Student: The target is a bacterial cysteine-rich CPCC domain-containing protein: MQQAICPCCRFPTLEKRGNDDICKVCKWQDDGQDDPHADEVWGGPNFDYSLTEARKNFKTYRIMFRESDREN

The starting nanobody, numbered sequentially like the target, is: QVQLVESGGGSVQAGGSLRLSCAASGVTLSNYNIGWFRQAPGKQREFVAAIRSSDGNIYYADSVKGRFTITRDNAKNTMYLQMDSLKPEDTAVYYCNAVRVLRSGPLYNYWGQGTQVTVSS

Predicted complex (target, then binder):
């Protein structure tokens, strides 16, 4: 079982860390961000999200995004 | 049958310029978060630039800021990456990526096959 743990939702959903793969559970696109840098906004594939905000959204909405960044 | 097709890669000397294109079919790019990623031999894929669909805001990796420009032409359903002041470190296969997440949770994630950029010193 060689799946890596998604830093946002903590499920083993990534083939490896830091390869810009998207977690199928929370939709985090993994640029390699993790603790202790979770509060930083890296401005990459997760745009203006910090990992801390993504984690908070996952706890509330079961997805990393603010409602304004999702569409039907 | 969604297809993203990169073109415009090639060899150029350091300091030169190239313009990459990503032509899309089967999707309307303006509905997607769209971006460029690159992978050099022996390295993991890394982010280069993206346009967020919801607000049109543009994001660049620090290593390319001020040298690369991402744009989109909605009439041609094509995304571009203008690469100026190229360095040997920019040598990589460049991939275009389109991502759309619906409120109900489906993820649409498409990658092109890549185009090679080689920058010689």
């Amino acid at each position: 079982m060689q799946q890596a743990i998604c830093p946002c939702c903590r499920f083993p959903t990534l083939e490896k860390r830091g390869n810009d793969d998207i977690c199928k559970v929370c939709k985090w696109q993994d640029d390699g961000q993790d603790d202790p840098h979770a509060d930083e906004v890296w401005g990459g594939p997760n745009f203006d999200y910090s990992l801390t905000e993504a984690r908070k959204n996952f706890k509330t909405y079961r997805i990393m995004f603010r409602e304004s960044d999702r569409e039907n | 049958q969604v297809q993203l097709v990169e073109s415009g890669g090639g060899s150029v000397q350091a300091g030169g310029s190239l313009r990459l294109s990503c032509a899309a079919s089967g999707v309307t790019l303006s509905n997607y978060n769209i971006g460029w990623f690159r992978q050099a031999p022996g390295k993991q894929r890394e982010f280069v630039a993206a346009i967020r669909s919801s607000d049109g805001n543009i994001y660049y990796a620090d290593s390319v800021k001020g040298r690369f420009t991402i744009t989109r032409d909605n009439a041609k359903n094509t995304m571009y990456l203008q690469m100026d002041s190229l360095k040997p470190e920019d040598t990589a296969v460049y991939y275009c990526n389109a991502v759309r997440v619906l409120r109900s949770g489906p993820l649409y994630n498409y990658w092109g096959q890549g185009t090679q950029v080689t920058v010689s010193s």

Tutor: All structures and effects on binding here are computed predictions, not measurements.

Student: What happens with N33T, Y59D and G105A?

Tutor: The binder's Asn33 and Tyr59 rest against target Phe47, Tyr59 also meets Gly43 and Asp48, and Gly105 grazes Lys27. Predicted binding is far weaker, with no reliable placement of the binder. Putting aspartate near Asp48 may cause repulsion, but no substitution is isolated.

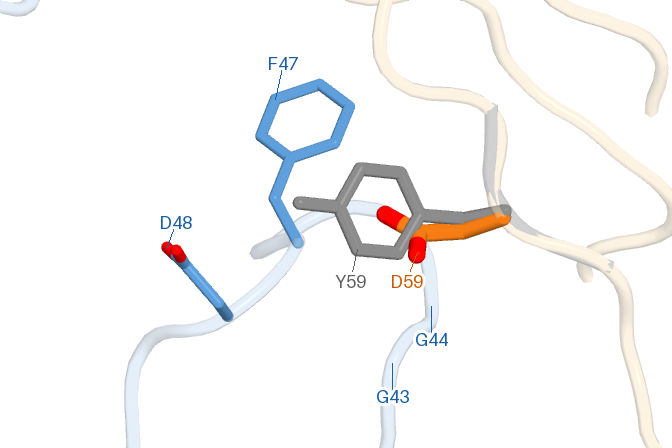
Y59D is overlaid on the earlier pose near target Phe47 and Asp48, with the old side chain gray, the new orange and target residues blue. These views use one predicted model apiece and draw its polar contacts as dashes; a bond that most other predictions lack is treated as absent in the text.

Student: And N97V with N109I?

Tutor: In CDR3, Asn97 brushes target Gln29 and Asn109 lies against Ile22. The pair is expected to hurt badly. The binding pose becomes uncertain, so contacts cannot explain why.

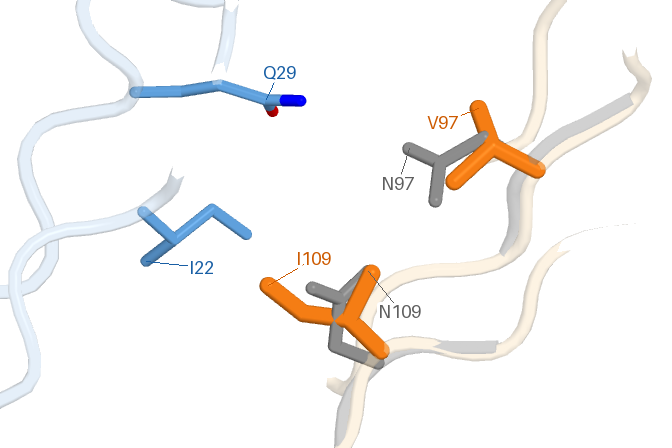
N97V and N109I are overlaid on the earlier pose beside target Gln29 and Ile22.

Student: What about N31K?

Tutor: Asn31, in CDR1, only skims target Glu71. Predicted affinity rises, and this candidate becomes the running best. Lysine's contact is equally faint, though longer-range attraction to this acidic region may contribute.

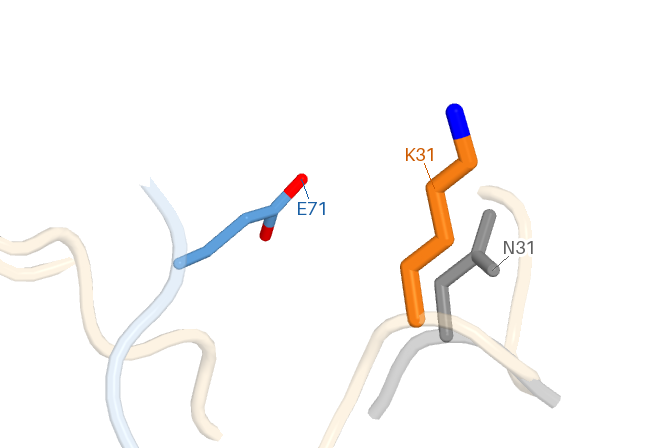
N31K is shown near target Glu71.

Student: How do R52K and L102V fare?

Tutor: Arg52, in CDR2, leans on target Phe47 and forms salt bridges with Asp48 and Asp69, close to the like-charged Arg66. Leu102, in CDR3, rests on Glu71. The modelled interface improves, so both substitutions carry forward. Lys52 keeps those interactions and adds packing against Asp69, while Val102 only grazes Ile63 and Glu71. Lysine may fit more snugly, but the credit cannot be divided.

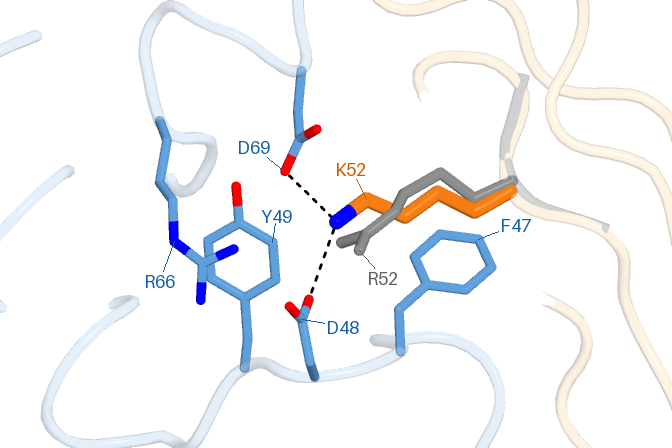
R52K is shown among target Phe47, Asp48, Arg66 and Asp69.

Student: What do R100K, V101Q and L107F do?

Tutor: Arg100 forms a salt bridge with target Glu71, Val101 contacts Phe65 and Arg70, and Leu107 sits against Ile22 and Lys27. Predicted affinity falls. Gln101 additionally reaches Ile63 and Phe107 reaches Phe65, but Lys100 lacks the salt bridge, and binder Asn97 loses a hydrogen bond the running best makes to Gln29. Such losses may outweigh the extra packing.

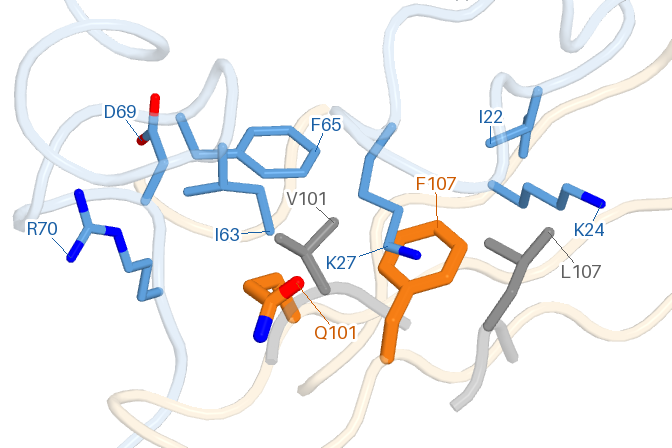
V101Q and L107F are shown near target Ile22, Lys27, Ile63 and Phe65.

Student: And G105I alone?

Tutor: Gly105, in CDR3, lightly brushes target Lys27. The modelled interface deteriorates sharply. Isoleucine finds no lasting partner, and other contacts disappear, including binder Asn97 with Gln29 and Val101 with Arg70. The loop probably needs glycine's small size or backbone freedom.

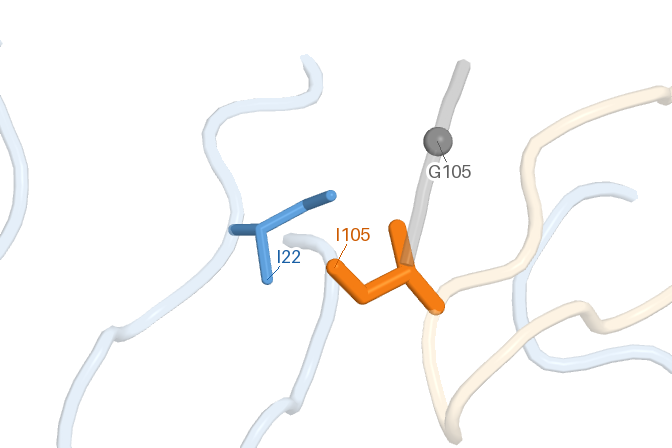
G105I is shown with target Ile22, the old binder overlaid on the new pose.

Student: What about S54N with R100V?

Tutor: Ser54, in CDR2, nestles against target Asp69 and hydrogen-bonds to it, while Arg100 pairs with Glu71. Predicted binding is much weaker. Asn54 keeps the hydrogen bond without the packing, and Val100 touches Glu71 but cannot complement its charge, a plausible cost.

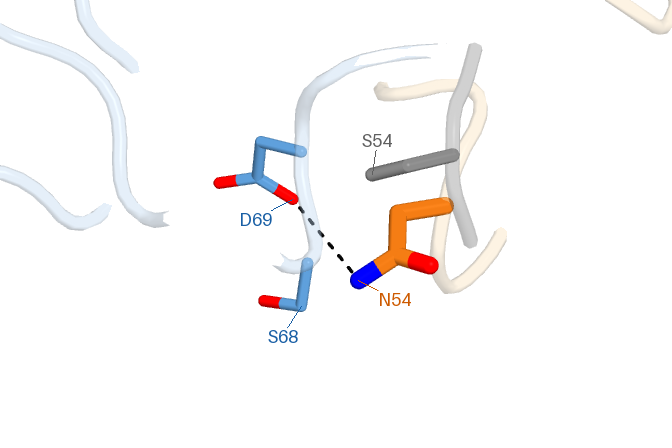
S54N is shown beside target Ser68 and Asp69.

Student: How about I34V, V102F and R103N?

Tutor: Ile34, in CDR1, makes no consistent target contact, and Val102 skims Ile63 and Glu71. Arg103 touches target Asn72 and shares a backbone hydrogen bond with Glu71. The combination is expected to help and becomes the running best. Val34 stays off the target, and Phe102 settles against Glu71. Asn103 keeps the backbone bond and adds hydrogen bonds to Arg70, Asn72 and the Glu71 backbone. A neutral amide plausibly suits Arg70 better than another positive charge, though no substitution is isolated.

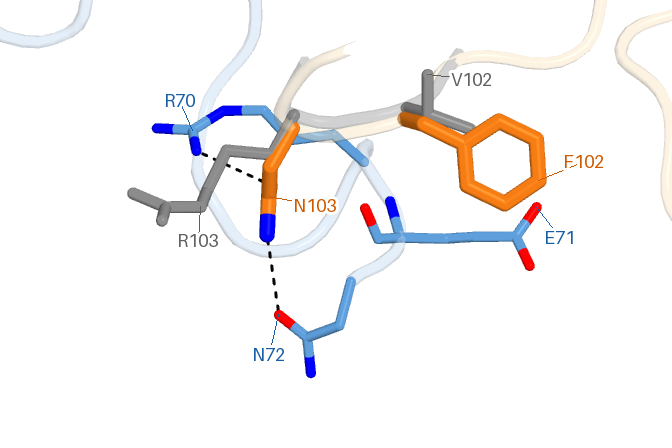
V102F and R103N are shown along target Arg70, Glu71 and Asn72.

Student: What does Y59N do?

Tutor: Tyr59, in CDR2, covers target Gly43, Phe47 and Asp48. Predicted affinity drops. Asparagine hydrogen-bonds to the Gly43 and Gly44 backbone but leaves Asp48, and binder Gln44 loses contact with Lys16 and Arg17. The new bonds apparently cannot replace a broad ring.

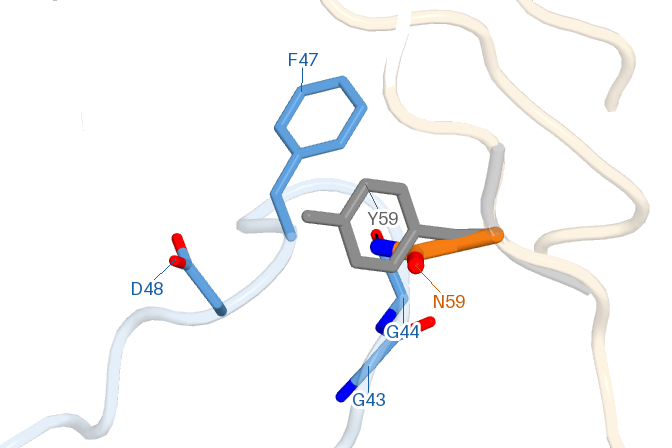
Y59N is shown with target Gly43, Gly44, Phe47 and Asp48.

Student: And Y59F?

Tutor: This removes just the hydroxyl from the ring lying on that same patch. Predicted binding is essentially unchanged, and the running best keeps tyrosine. Phenylalanine meets the same target residues, suggesting that the ring is what matters.

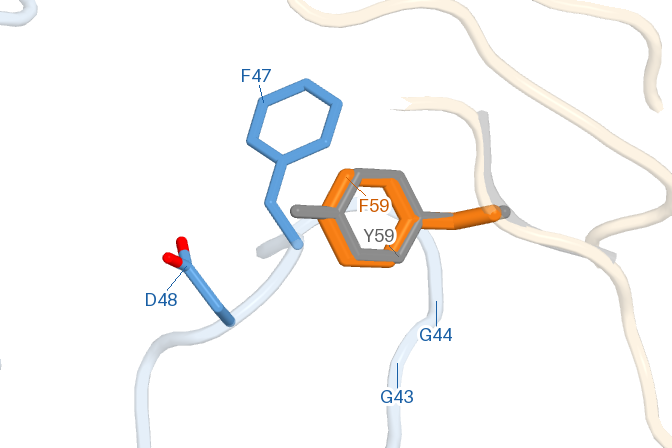
Y59F is shown with target Gly43, Gly44, Phe47 and Asp48.

Student: What about N97G, R100H and L107V?

Tutor: Asn97 hydrogen-bonds to target Gln29, Arg100 pairs with Glu71, and Leu107 spans Ile22 and Lys27. The modelled interface deteriorates greatly. Gly97 loses its partner, and His100 offers a hydrogen bond instead of a salt bridge. Binder Val107, Val99 and Asn109 all lack contact with Ile22, so shorter side chains may loosen CDR3's hold.

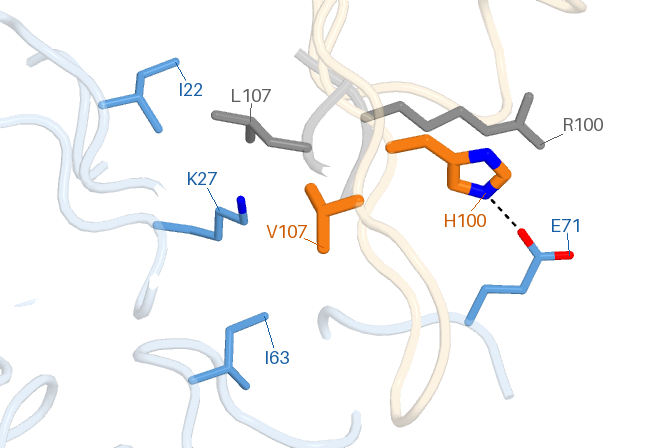
R100H and L107V are shown near target Glu71, Ile22 and Lys27.

Student: How do N33I and G105D fare?

Tutor: Asn33 rests on target Phe47, and Gly105 grazes Lys27. These substitutions are expected to hurt severely. No dependable pose emerges. Losing glycine could suffice, judging from G105I, but Ile33's share is unknown.

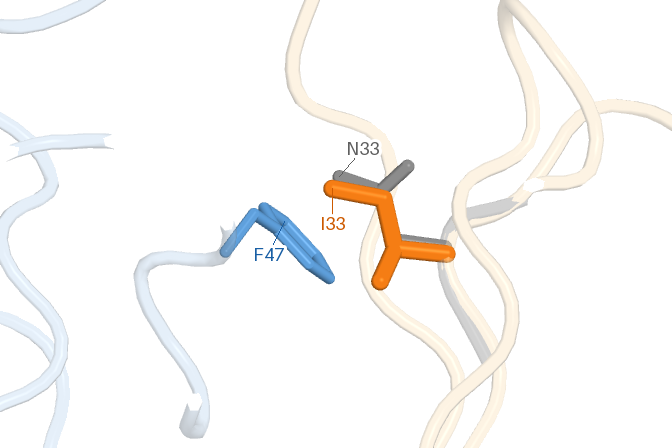
N33I is overlaid on the earlier pose beside target Phe47.

Student: And Y59E with F102L?

Tutor: Tyr59 covers target Gly43, Phe47 and Asp48, while Phe102 lies on Glu71. Predicted affinity falls steeply. Leu102 still meets Glu71, but Glu59 loses Asp48. Trading a ring for a negative charge near that aspartate is the likelier cause, though F102L may contribute.

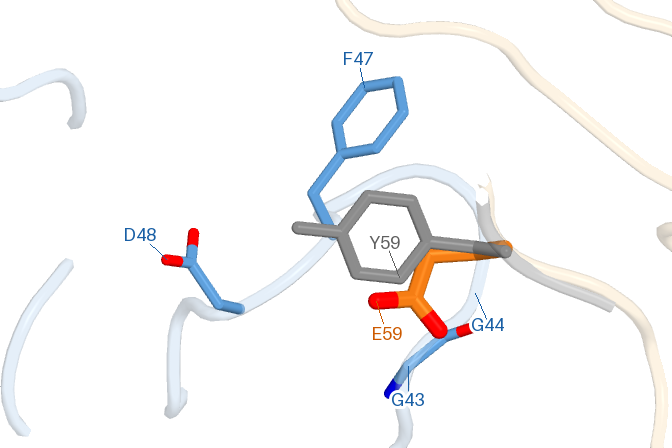
Y59E is shown near target Gly43, Phe47 and Asp48.

Student: What does V101I do?

Tutor: Val101 contacts target Phe65 and Arg70, and its backbone hydrogen-bonds to Glu71's. Predicted binding holds about level, so valine stays. Isoleucine preserves these contacts and reaches Lys27, suggesting room for an extra carbon but little reward.

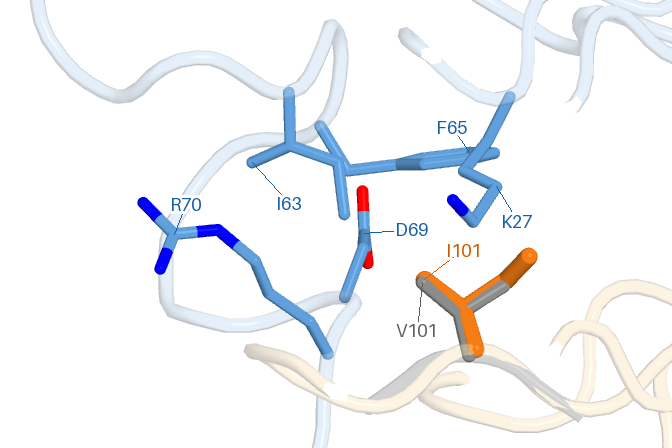
V101I is shown among target Lys27, Phe65 and Arg70.

Student: What about R100Y, L107I and N109L?

Tutor: Arg100 pairs with target Glu71, Leu107 meets Ile22 and Lys27, and Asn109 also touches Ile22. Predicted binding is far weaker. Ile107 and Leu109 keep those partners, but Tyr100 merely rests on Glu71. Binder Phe102 also loses Glu71, and Asn103 its bond to Asn72, so the missing salt bridge may unsettle the loop.

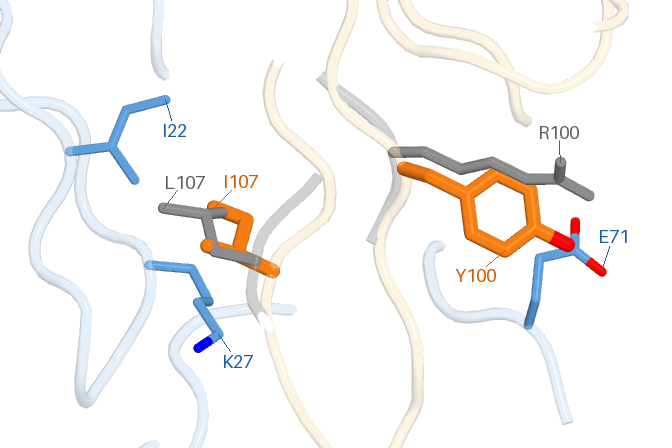
R100Y and L107I are shown near target Glu71, Ile22 and Lys27.

Student: And N33F with L107R?

Tutor: Asn33 sits against target Phe47, and Leu107 against Ile22 and Lys27. The modelled interface deteriorates heavily. Phe33 extends to Phe65 and Asp69, while Arg107 leaves Ile22, touches Lys27 and Ile63, and hydrogen-bonds to the Val25 backbone. Lost hydrophobic packing, positive charge beside Lys27 or crowding by Phe33 could be responsible.

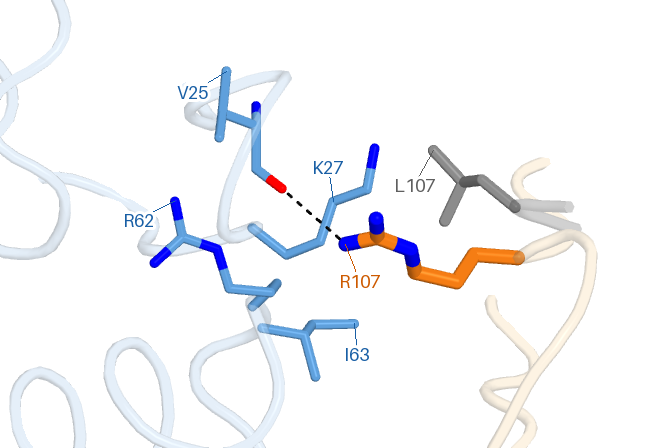
L107R is shown near target Val25, Lys27 and Ile63, the old binder overlaid on the new pose.

Student: How do F102W and N109F fare?

Tutor: Phe102 lies on target Glu71, and Asn109 on Ile22. The pair is expected to hurt. Trp102 additionally reaches Asn72 and Phe109 keeps Ile22, but binder Val99 loses Ile22, perhaps displaced by the added bulk.

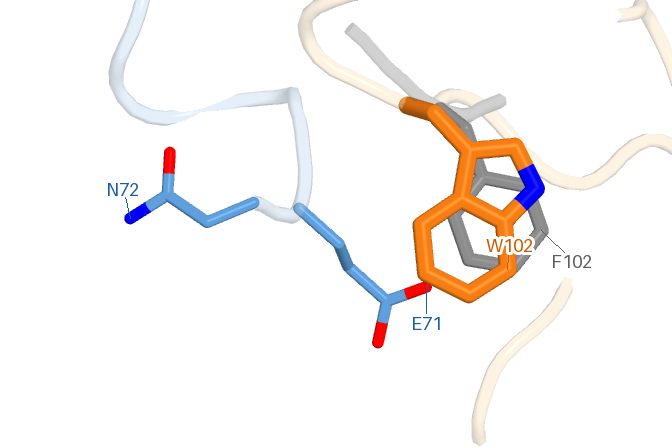
F102W is shown beside target Glu71 and Asn72.

Student: Which design is best overall?

Tutor: The candidate combining N31K, I34V, R52K, L102F and R103N, with a confidently modelled interface and far stronger predicted binding than the start: QVQLVESGGGSVQAGGSLRLSCAASGVTLSKYNVGWFRQAPGKQREFVAAIKSSDGNIYYADSVKGRFTITRDNAKNTMYLQMDSLKPEDTAVYYCNAVRVFNSGPLYNYWGQGTQVTVSS

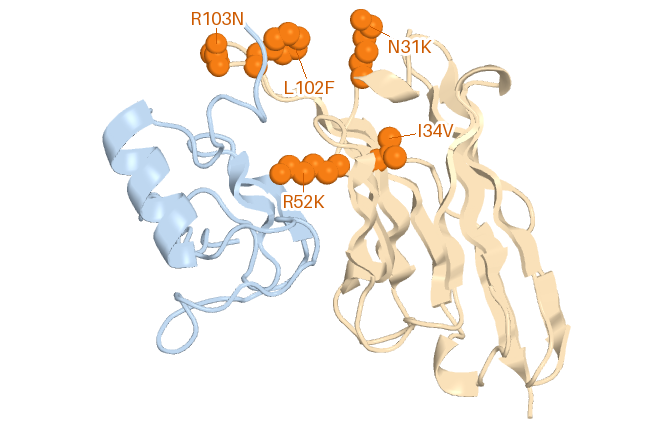
The final complex shows the target in pale blue, the binder in pale orange and the changed side chains as orange spheres.

Student: What does this target want from a binder?

Tutor: The predictions favor positive charges facing its acidic loops: Lys52 at target Asp48 and Asp69, and Arg100 at Glu71. Around target Phe47, they favor an aromatic ring at binder position 59, with Asn33 and Ser54 retained nearby. Along target Arg70 to Asn72, they favor valine or isoleucine at 101, Phe102 and a hydrogen-bonding Asn103. Binder Val99, Leu107 and Asn109 cover Ile22, while Asn97 bonds to Gln29. Framework residues Phe37, Gln44, Arg45 and Phe47, never varied, hold target Lys16 to Asp21, Gly44 and Pro45.

The predictions argue against replacing Gly105 or putting small polar or acidic residues at 59. Every candidate altering Asn33, Arg100, Leu107 or Asn109 also has weaker predicted binding, although always with other substitutions present. Extra contacts offer little when established ones are lost.